# Side-Chain Requirements of a Nanobody Against Enolase

The surface of eukaryotic enolase covered by this nanobody is largely helical, with adjoining loops, and mixes hydrophobic and charged side chains. All structures and binding effects described here are computed, and would need confirmation by experiment.

Target sequence: MTIQKVHAREIVDSRGNPTVEVEITTDKGMFRSAVPSGASTGAHEACELRDDDKSRYCGKGCLQAVKNVNTIIAPGLIGKDELKQAELDKMMCDLDGTKNKSKLGANAILGCSMAISKAAAARRGIPLYKYIA

Starting nanobody: QVQLQESGGGLVQAGGSLRLSCAASGSTSGIARVDWDRQAPGKQRELVATIFFNDLTFYADSVKGRFTISRDNAKNTVYLQMNSLKPEDTAVYYCNARALTSSGRVEEYWGQGTQVTVSS

A model of the two together, with the target as the first chain:
């Protein structure tokens, strides 16, 4: 069984900030994950990709990261096994090629990674918190 | 397997232009990204420019505004147009392709390199 569809969109989080939501479809359903504000930057040099378009969300829009998911990352995920979390995460990081994920965006990559985990947990028939624990 | 062949290098005077080509052959349908790197004698290899298959591009600060990376899908070829060349651009230029495999891995391929020499 494999990933059938990957789609990202810009959404507004509970604090009113735009962020990336990634939706993955498998034969088990649709699995959505929104990137928490700041979650992709951690203690390492990870780089959230923001549009810096002052006319939208005070420059905090993330349409470029959404485009990077939909046009660059998604083609590499379709047809792949969502249970292969480490391999898919490595693929996205290798495609970006930077330590701080600055080309594709740490938010784009994290959004995909989190949605993959949700789909994998569903395939194994366990709650997400047990799958990632 | 992907094979990469660079061409278009040579000797050029400062201020001149060259266009490098990187022709890909073999199993090219999975190529997701192509880079141009360069290595001057005694220096570390450095990334010059990147193009993704959706035409998103990136440039090193030292070449912004002077170099343009582009591709022609019909010819499986990526170009580096180098304008306003400086002696410090003298290096061997390598193309590098990152291809997505059916197993979900990224495989990396390198060309043999082409020499660019910029005289003052």
């Amino acid at each position: 069984m494999t990933i059938q569809k990957v789609h990202a969109r810009e959404i507004v989080d509970s604090r009113g900030n735009p962020t990336v939501e990634v939706e993955i479809t498998t034969d088990k359903g649709m699995f959505r994950s929104a990137v928490p504000s700041g979650a992709s930057t951690g203690a390492h040099e990870a780089c959230e990709l923001r549009d810096d378009d002052k006319s939208r969300y005070c420059g905090k829009g993330c349409l470029q990261a959404v485009k990077n998911v939909n046009t660059i990352i998604a083609p590499g995920l379709i047809g792949k096994d969502e249970l292969k979390q480490a391999e898919l995460d490595k693929m996205m990081c290798d495609l970006d090629g930077t330590k701080n994920k600055s080309k594709l965006g740490a938010n784009a990559i994290l959004g995909c990674s989190m949605a993959i985990s949700k789909a994998a947990a569903a395939r194994r028939g366990i709650p997400l918190y047990k799958y990632i624990a | 397997q992907v094979q990469l062949q660079e061409s278009g290098g040579g000797l050029v005077q400062a201020g001149g232009s060259l266009r490098l080509s990187c022709a890909a052959s073999g199993s090219t349908s999975g190529i997701a990204r192509v880079d141009w790197d360069r290595q001057a004698p005694g220096k570390q290899r450095e990334l010059v420019a990147t193009i993704f298959f959706n035409d998103l591009t990136f440039y090193a600060d030292s070449v912004k505004g002077r170099f343009t990376i582009s591709r022609d899908n019909a010819k499986n070829t990526v170009y580096l147009q180098m304008n306003s060349l400086k002696p410090e651009d003298t290096a061997v230029y390598y193309c590098n392709a990152r291809a997505l495999t059916s197993s979900g891995r990224v495989e990396e391929y390198w060309g043999q390199g082409t020499q660019v020499t910029v005289s003052s």

Numbering is sequential along each chain and follows no antibody scheme. Mutations are always in the nanobody, and each mutant is compared with the parent sequence, the best design up to that point.

## 1. T57I

T57, in CDR2, has no steady contact with the target. Isoleucine here is favored by the calculation, and the mutant becomes the parent sequence. I57 makes no steady contact either, so the interface does not explain the gain.

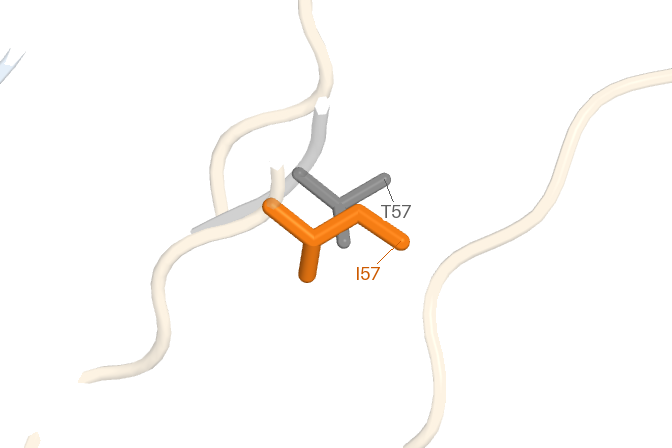
T57I, with no target residue near enough to draw; close-ups show old side chains in gray, new ones in orange and target residues in blue. The close-ups each come from a single predicted structure, whose polar contacts are dashed; the text goes by what most predictions agree on, which may be fewer bonds.

## 2. A32M/R33I/T50E

In CDR1, A32 grazes target L95, while R33 hydrogen-bonds to the backbone of target L95 and D96, close to the like charge of target K103. T50, in CDR2, rests against that lysine. The calculation is essentially indifferent to the triple mutant, and the parent sequence stays.

M32 packs against target I72 and L95, I33 against L95, and E50 forms a salt bridge with K103. Nanobody L100 also gains contact with target P75 and L95. These additions may offset the lost hydrogen bonds.

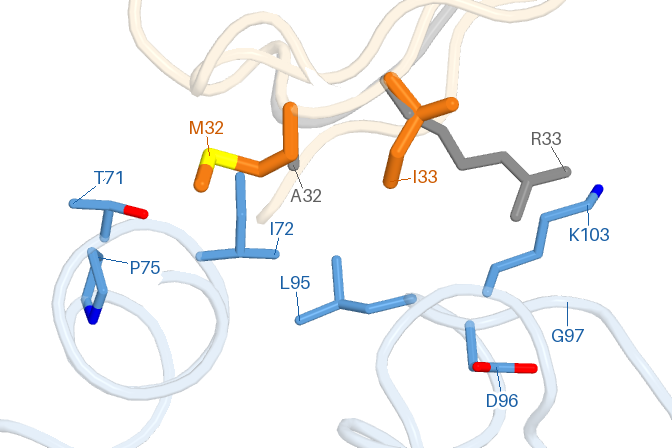
R33I and A32M near target I72, L95, D96 and K103.

## 3. L56T

L56, in CDR2, lightly touches target Q64, N68 and K103. Threonine is strongly disfavored. Although T56 hydrogen-bonds to target Q64 and nanobody N54 now meets target K67, a short polar side chain probably covers this patch less well.

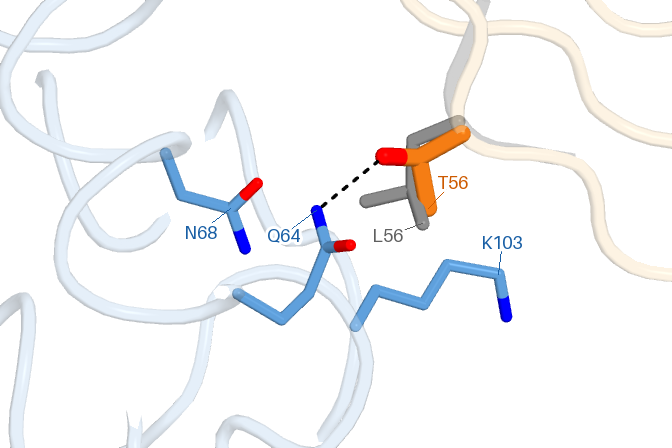
L56T with target Q64, N68 and K103.

## 4. S102Y/R105K/V106A

In CDR3, S102 brushes target K80, R105 forms a salt bridge with target E87, and V106 packs against target M91, D94 and L95. The calculation strongly disfavors the combination.

Y102 still only brushes K80, K105 trades the salt bridge for a faint contact with M91, and A106 scarcely reaches M91 and D94. Lost packing and lost charge pairing are both plausible causes, and this mutant cannot separate them.

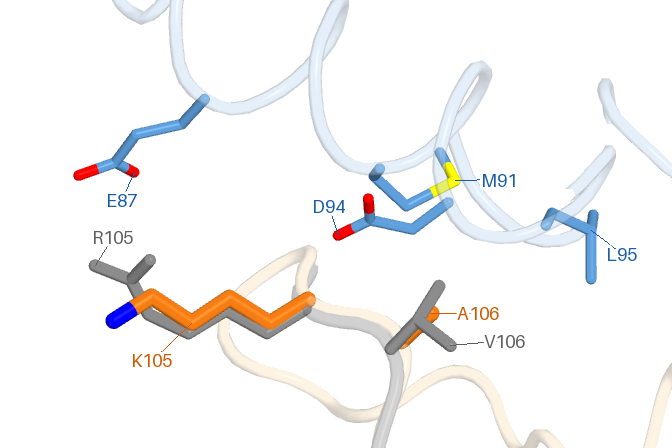
V106A and R105K beside target E87, M91, D94 and L95.

## 5. F58E

The ring of F58, in CDR2, lies against target K103. Glutamate is heavily disfavored, even though it keeps the contact and adds a salt bridge. An exposed ion pair may be worth less than an aromatic face against the lysine.

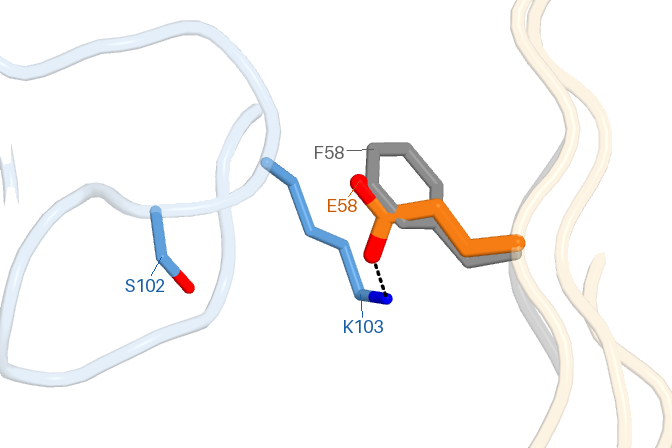
F58E beside target S102 and K103.

## 6. F52G/R98D/S102Q

F52, in CDR2, packs against target I72, K103 and L104. In CDR3, R98 hydrogen-bonds to the backbone of target D94, and S102 grazes target K80. This mutant is strongly disfavored and yields no reliable model of the complex. Removing a ring and placing a carboxylate near an aspartate could each be costly, but neither is tested alone here.

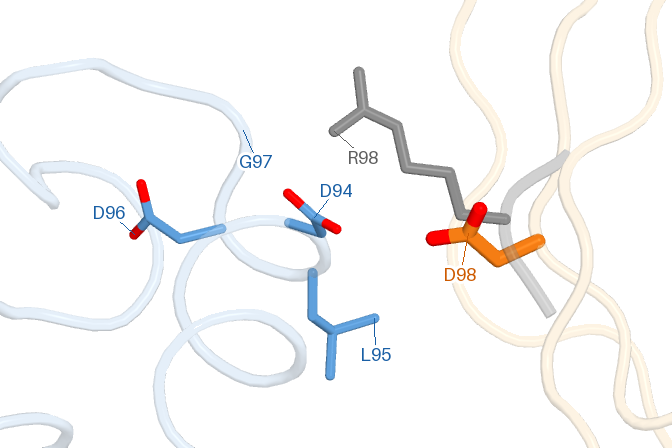
R98D, laid onto the earlier design's pose, with target D94, L95, D96 and G97.

## 7. F52E

Here F52, which contacts target I72, K103 and L104, changes alone. The calculation disfavors glutamate by a wide margin, and the binding geometry becomes uncertain. A charge is probably ill suited to this largely hydrophobic site, which would also lose its packing with glycine.

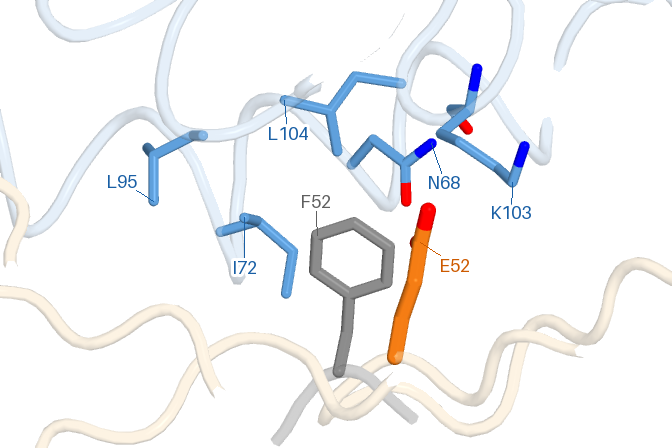
F52E among target N68, I72, L95, K103 and L104.

## 8. V106Y

V106 sits against target M91, D94 and L95. Tyrosine is sharply disfavored, and the nanobody can no longer be placed with confidence. The ring may be too large for a space that valine fills and alanine underfills.

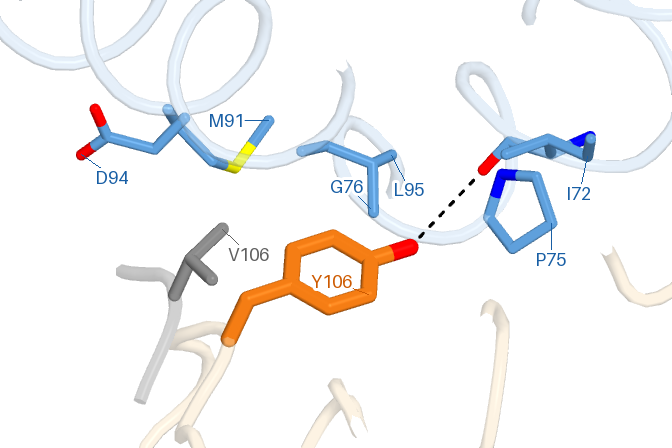
V106Y near target I72, P75, M91, D94 and L95.

## 9. L56M

L56 makes only glancing contact with target Q64, N68 and K103. Methionine is favored by the calculation and joins T57I in the parent sequence.

M56 packs against target Q64, N68 and L104, and nanobody L100 gains contact with target L95. A long, flexible side chain seems to reach surface that leucine barely meets and threonine cannot cover.

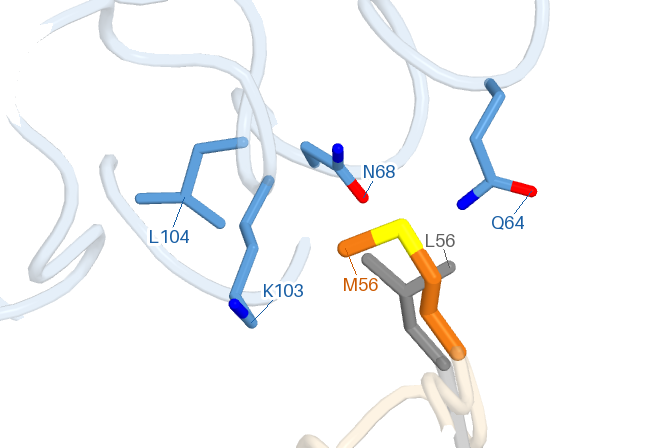
L56M with target Q64, N68, K103 and L104.

## 10. R33T

R33 donates hydrogen bonds to the backbone of target L95 and D96, near target K103. Threonine proves strongly disfavored.

T33 only skims L95. Target K103 pairs with nanobody D35 but also lies near the like charge of nanobody R98, and CDR2 loses contacts with target N68, K103 and L104. Threonine is presumably too short to replace the arginine's bonds, and lacks the accompanying mutations that may have compensated in mutant 2.

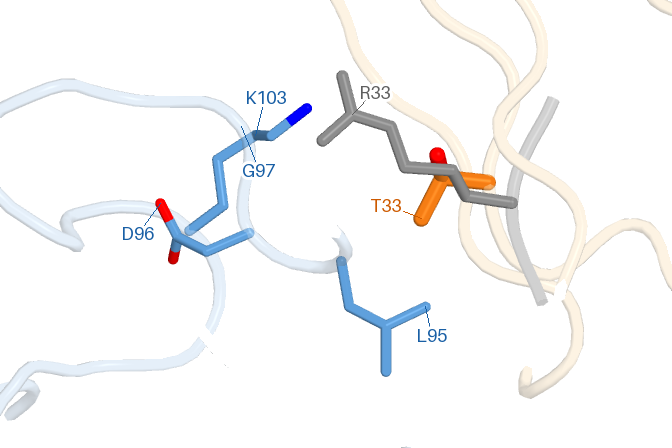
R33T facing target L95, D96, G97 and K103.

## 11. F58L

Leucine replaces the F58 ring that rests on target K103. The calculation strongly disfavors it and finds no dependable binding arrangement. Taken with F58E, this suggests that the aromatic ring itself matters, perhaps through a cation–π interaction.

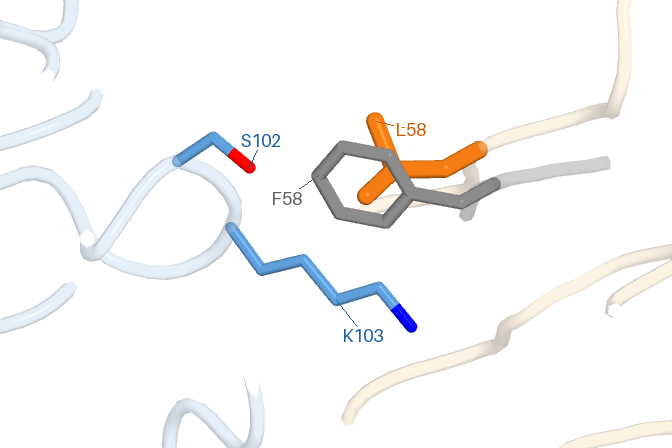
F58L next to target S102 and K103.

## 12. F53S/G104P/E107K

F53, in CDR2, grazes target I72. In CDR3, G104 lightly touches target K80 and M91, and E107 has no steady partner. The triple mutant is favored, and all its mutations pass into the parent sequence.

P104 packs against target E87 and L88, and nanobody T101 gains a backbone hydrogen bond to target K80. S53 barely meets target T71 and I72, and K107 has no steady contact. Nanobody T50, M56 and L100 lose their contacts with target K103, L104 and M91, respectively. Proline may stiffen the loop in a useful shape, but no single mutation can be credited.

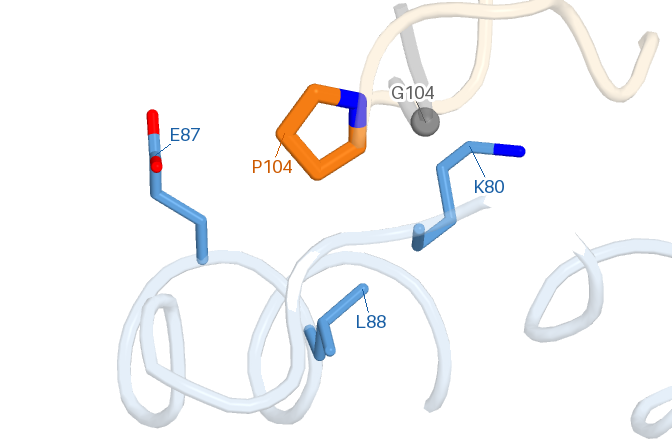
G104P beside target K80, E87 and L88.

## 13. L100K

L100, in CDR3, now lies against target P75, G76 and L95. Lysine is heavily disfavored by the calculation, leaving the complex without a trustworthy model. Burying a charge on this nonpolar patch is the likely cost.

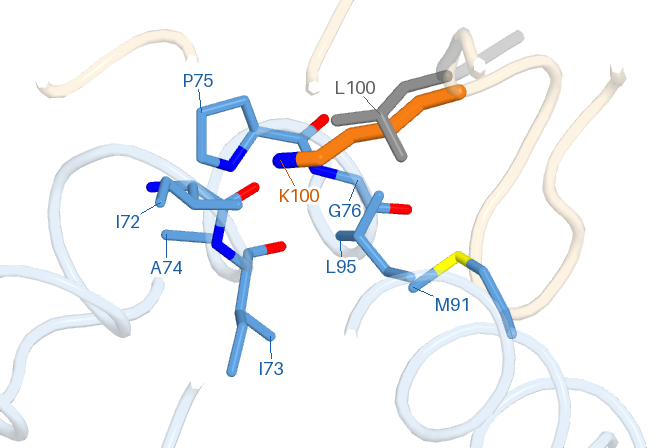
L100K, laid onto the earlier design's pose, near target I72, P75, G76, M91 and L95.

## 14. R33K

Lysine preserves the charge of R33, which bonds to the backbone of target L95 and D96. The calculation strongly disfavors the exchange.

K33 keeps those bonds and remains near target K103, which gains a hydrogen bond from nanobody T50. The contacts therefore do not explain the loss, although arginine's broad guanidinium group may fit the backbone better.

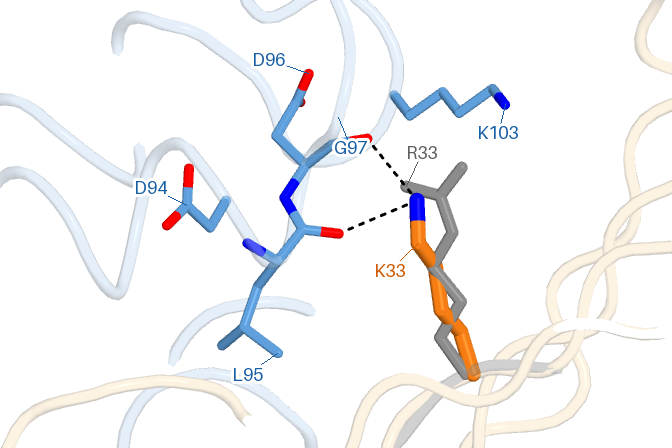
R33K with target D94, L95, D96, G97 and K103.

## 15. R105Q

In the current parent sequence, R105 only brushes target M91. Glutamine is neither favored nor disfavored to any real degree, and is not carried forward. Q105 hydrogen-bonds to target E87, and nanobody L100 regains contact with M91. A positive charge here appears dispensable in this background.

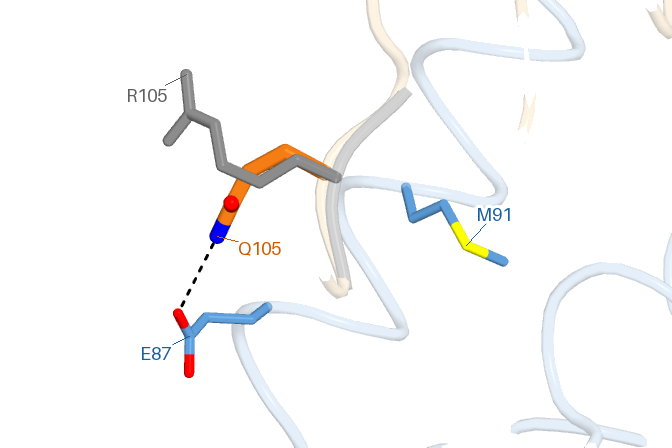
R105Q near target E87 and M91.

## 16. A32W

A32 makes slight contact with target I72 and L95. Tryptophan is disfavored by a large margin, and no convincing complex emerges. Its rigid bulk probably exceeds a space that accommodated flexible methionine in mutant 2.

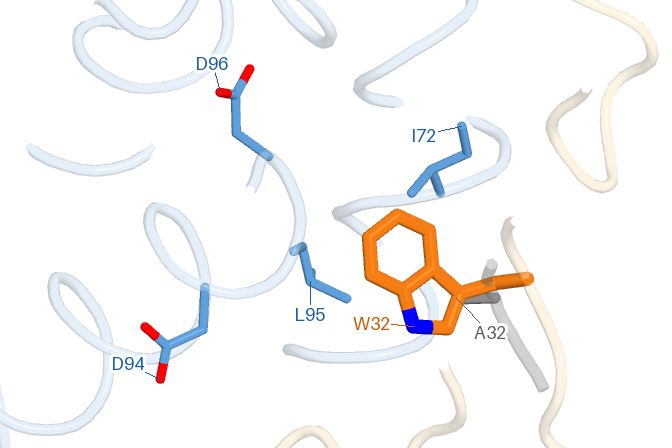
A32W near target I72, D94, L95 and D96.

## The resulting design and what the target wants

The best design is mutant 12, which carries F53S/L56M/T57I/G104P/E107K. The calculation favors it greatly over the starting nanobody and models its interface with confidence.

Final nanobody: QVQLQESGGGLVQAGGSLRLSCAASGSTSGIARVDWDRQAPGKQRELVATIFSNDMIFYADSVKGRFTISRDNAKNTVYLQMNSLKPEDTAVYYCNARALTSSPRVKEYWGQGTQVTVSS

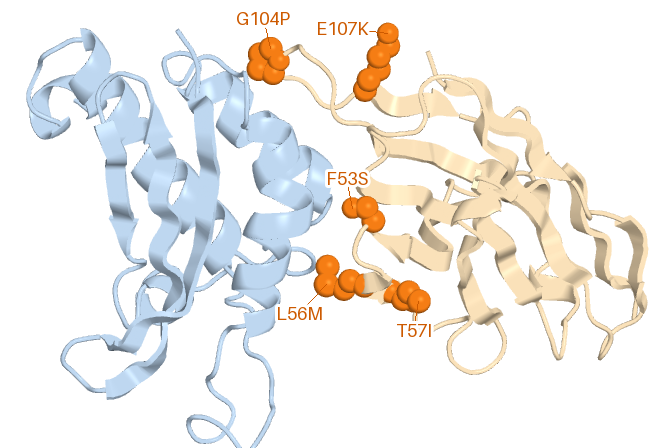
The final complex, with enolase in pale blue, the nanobody in pale orange and side chains that differ from the start as orange spheres.

In CDR1 and CDR2, the predictions favor arginine at 33 for the backbone of target L95 and D96, phenylalanine at 52 and 58 around target K103, and a long, flexible side chain at 56 against target Q64 and N68. In CDR3, they favor leucine at 100 and valine at 106 on the nonpolar surface around target P75, M91 and L95. The modelled interface also uses hydrogen bonds from nanobody N54 to target N68 and T71, R98 to D94, and T101 to K80, together with P104 packed against target E87 and L88, though none of these is tested alone.

The predictions argue against charges at nanobody positions 52, 58 and 100, large rings at 32 and 106, and threonine at 56. Even conservative replacements at 33 and 58 are disfavored, and a new salt bridge or hydrogen bond does not reliably make up for lost packing.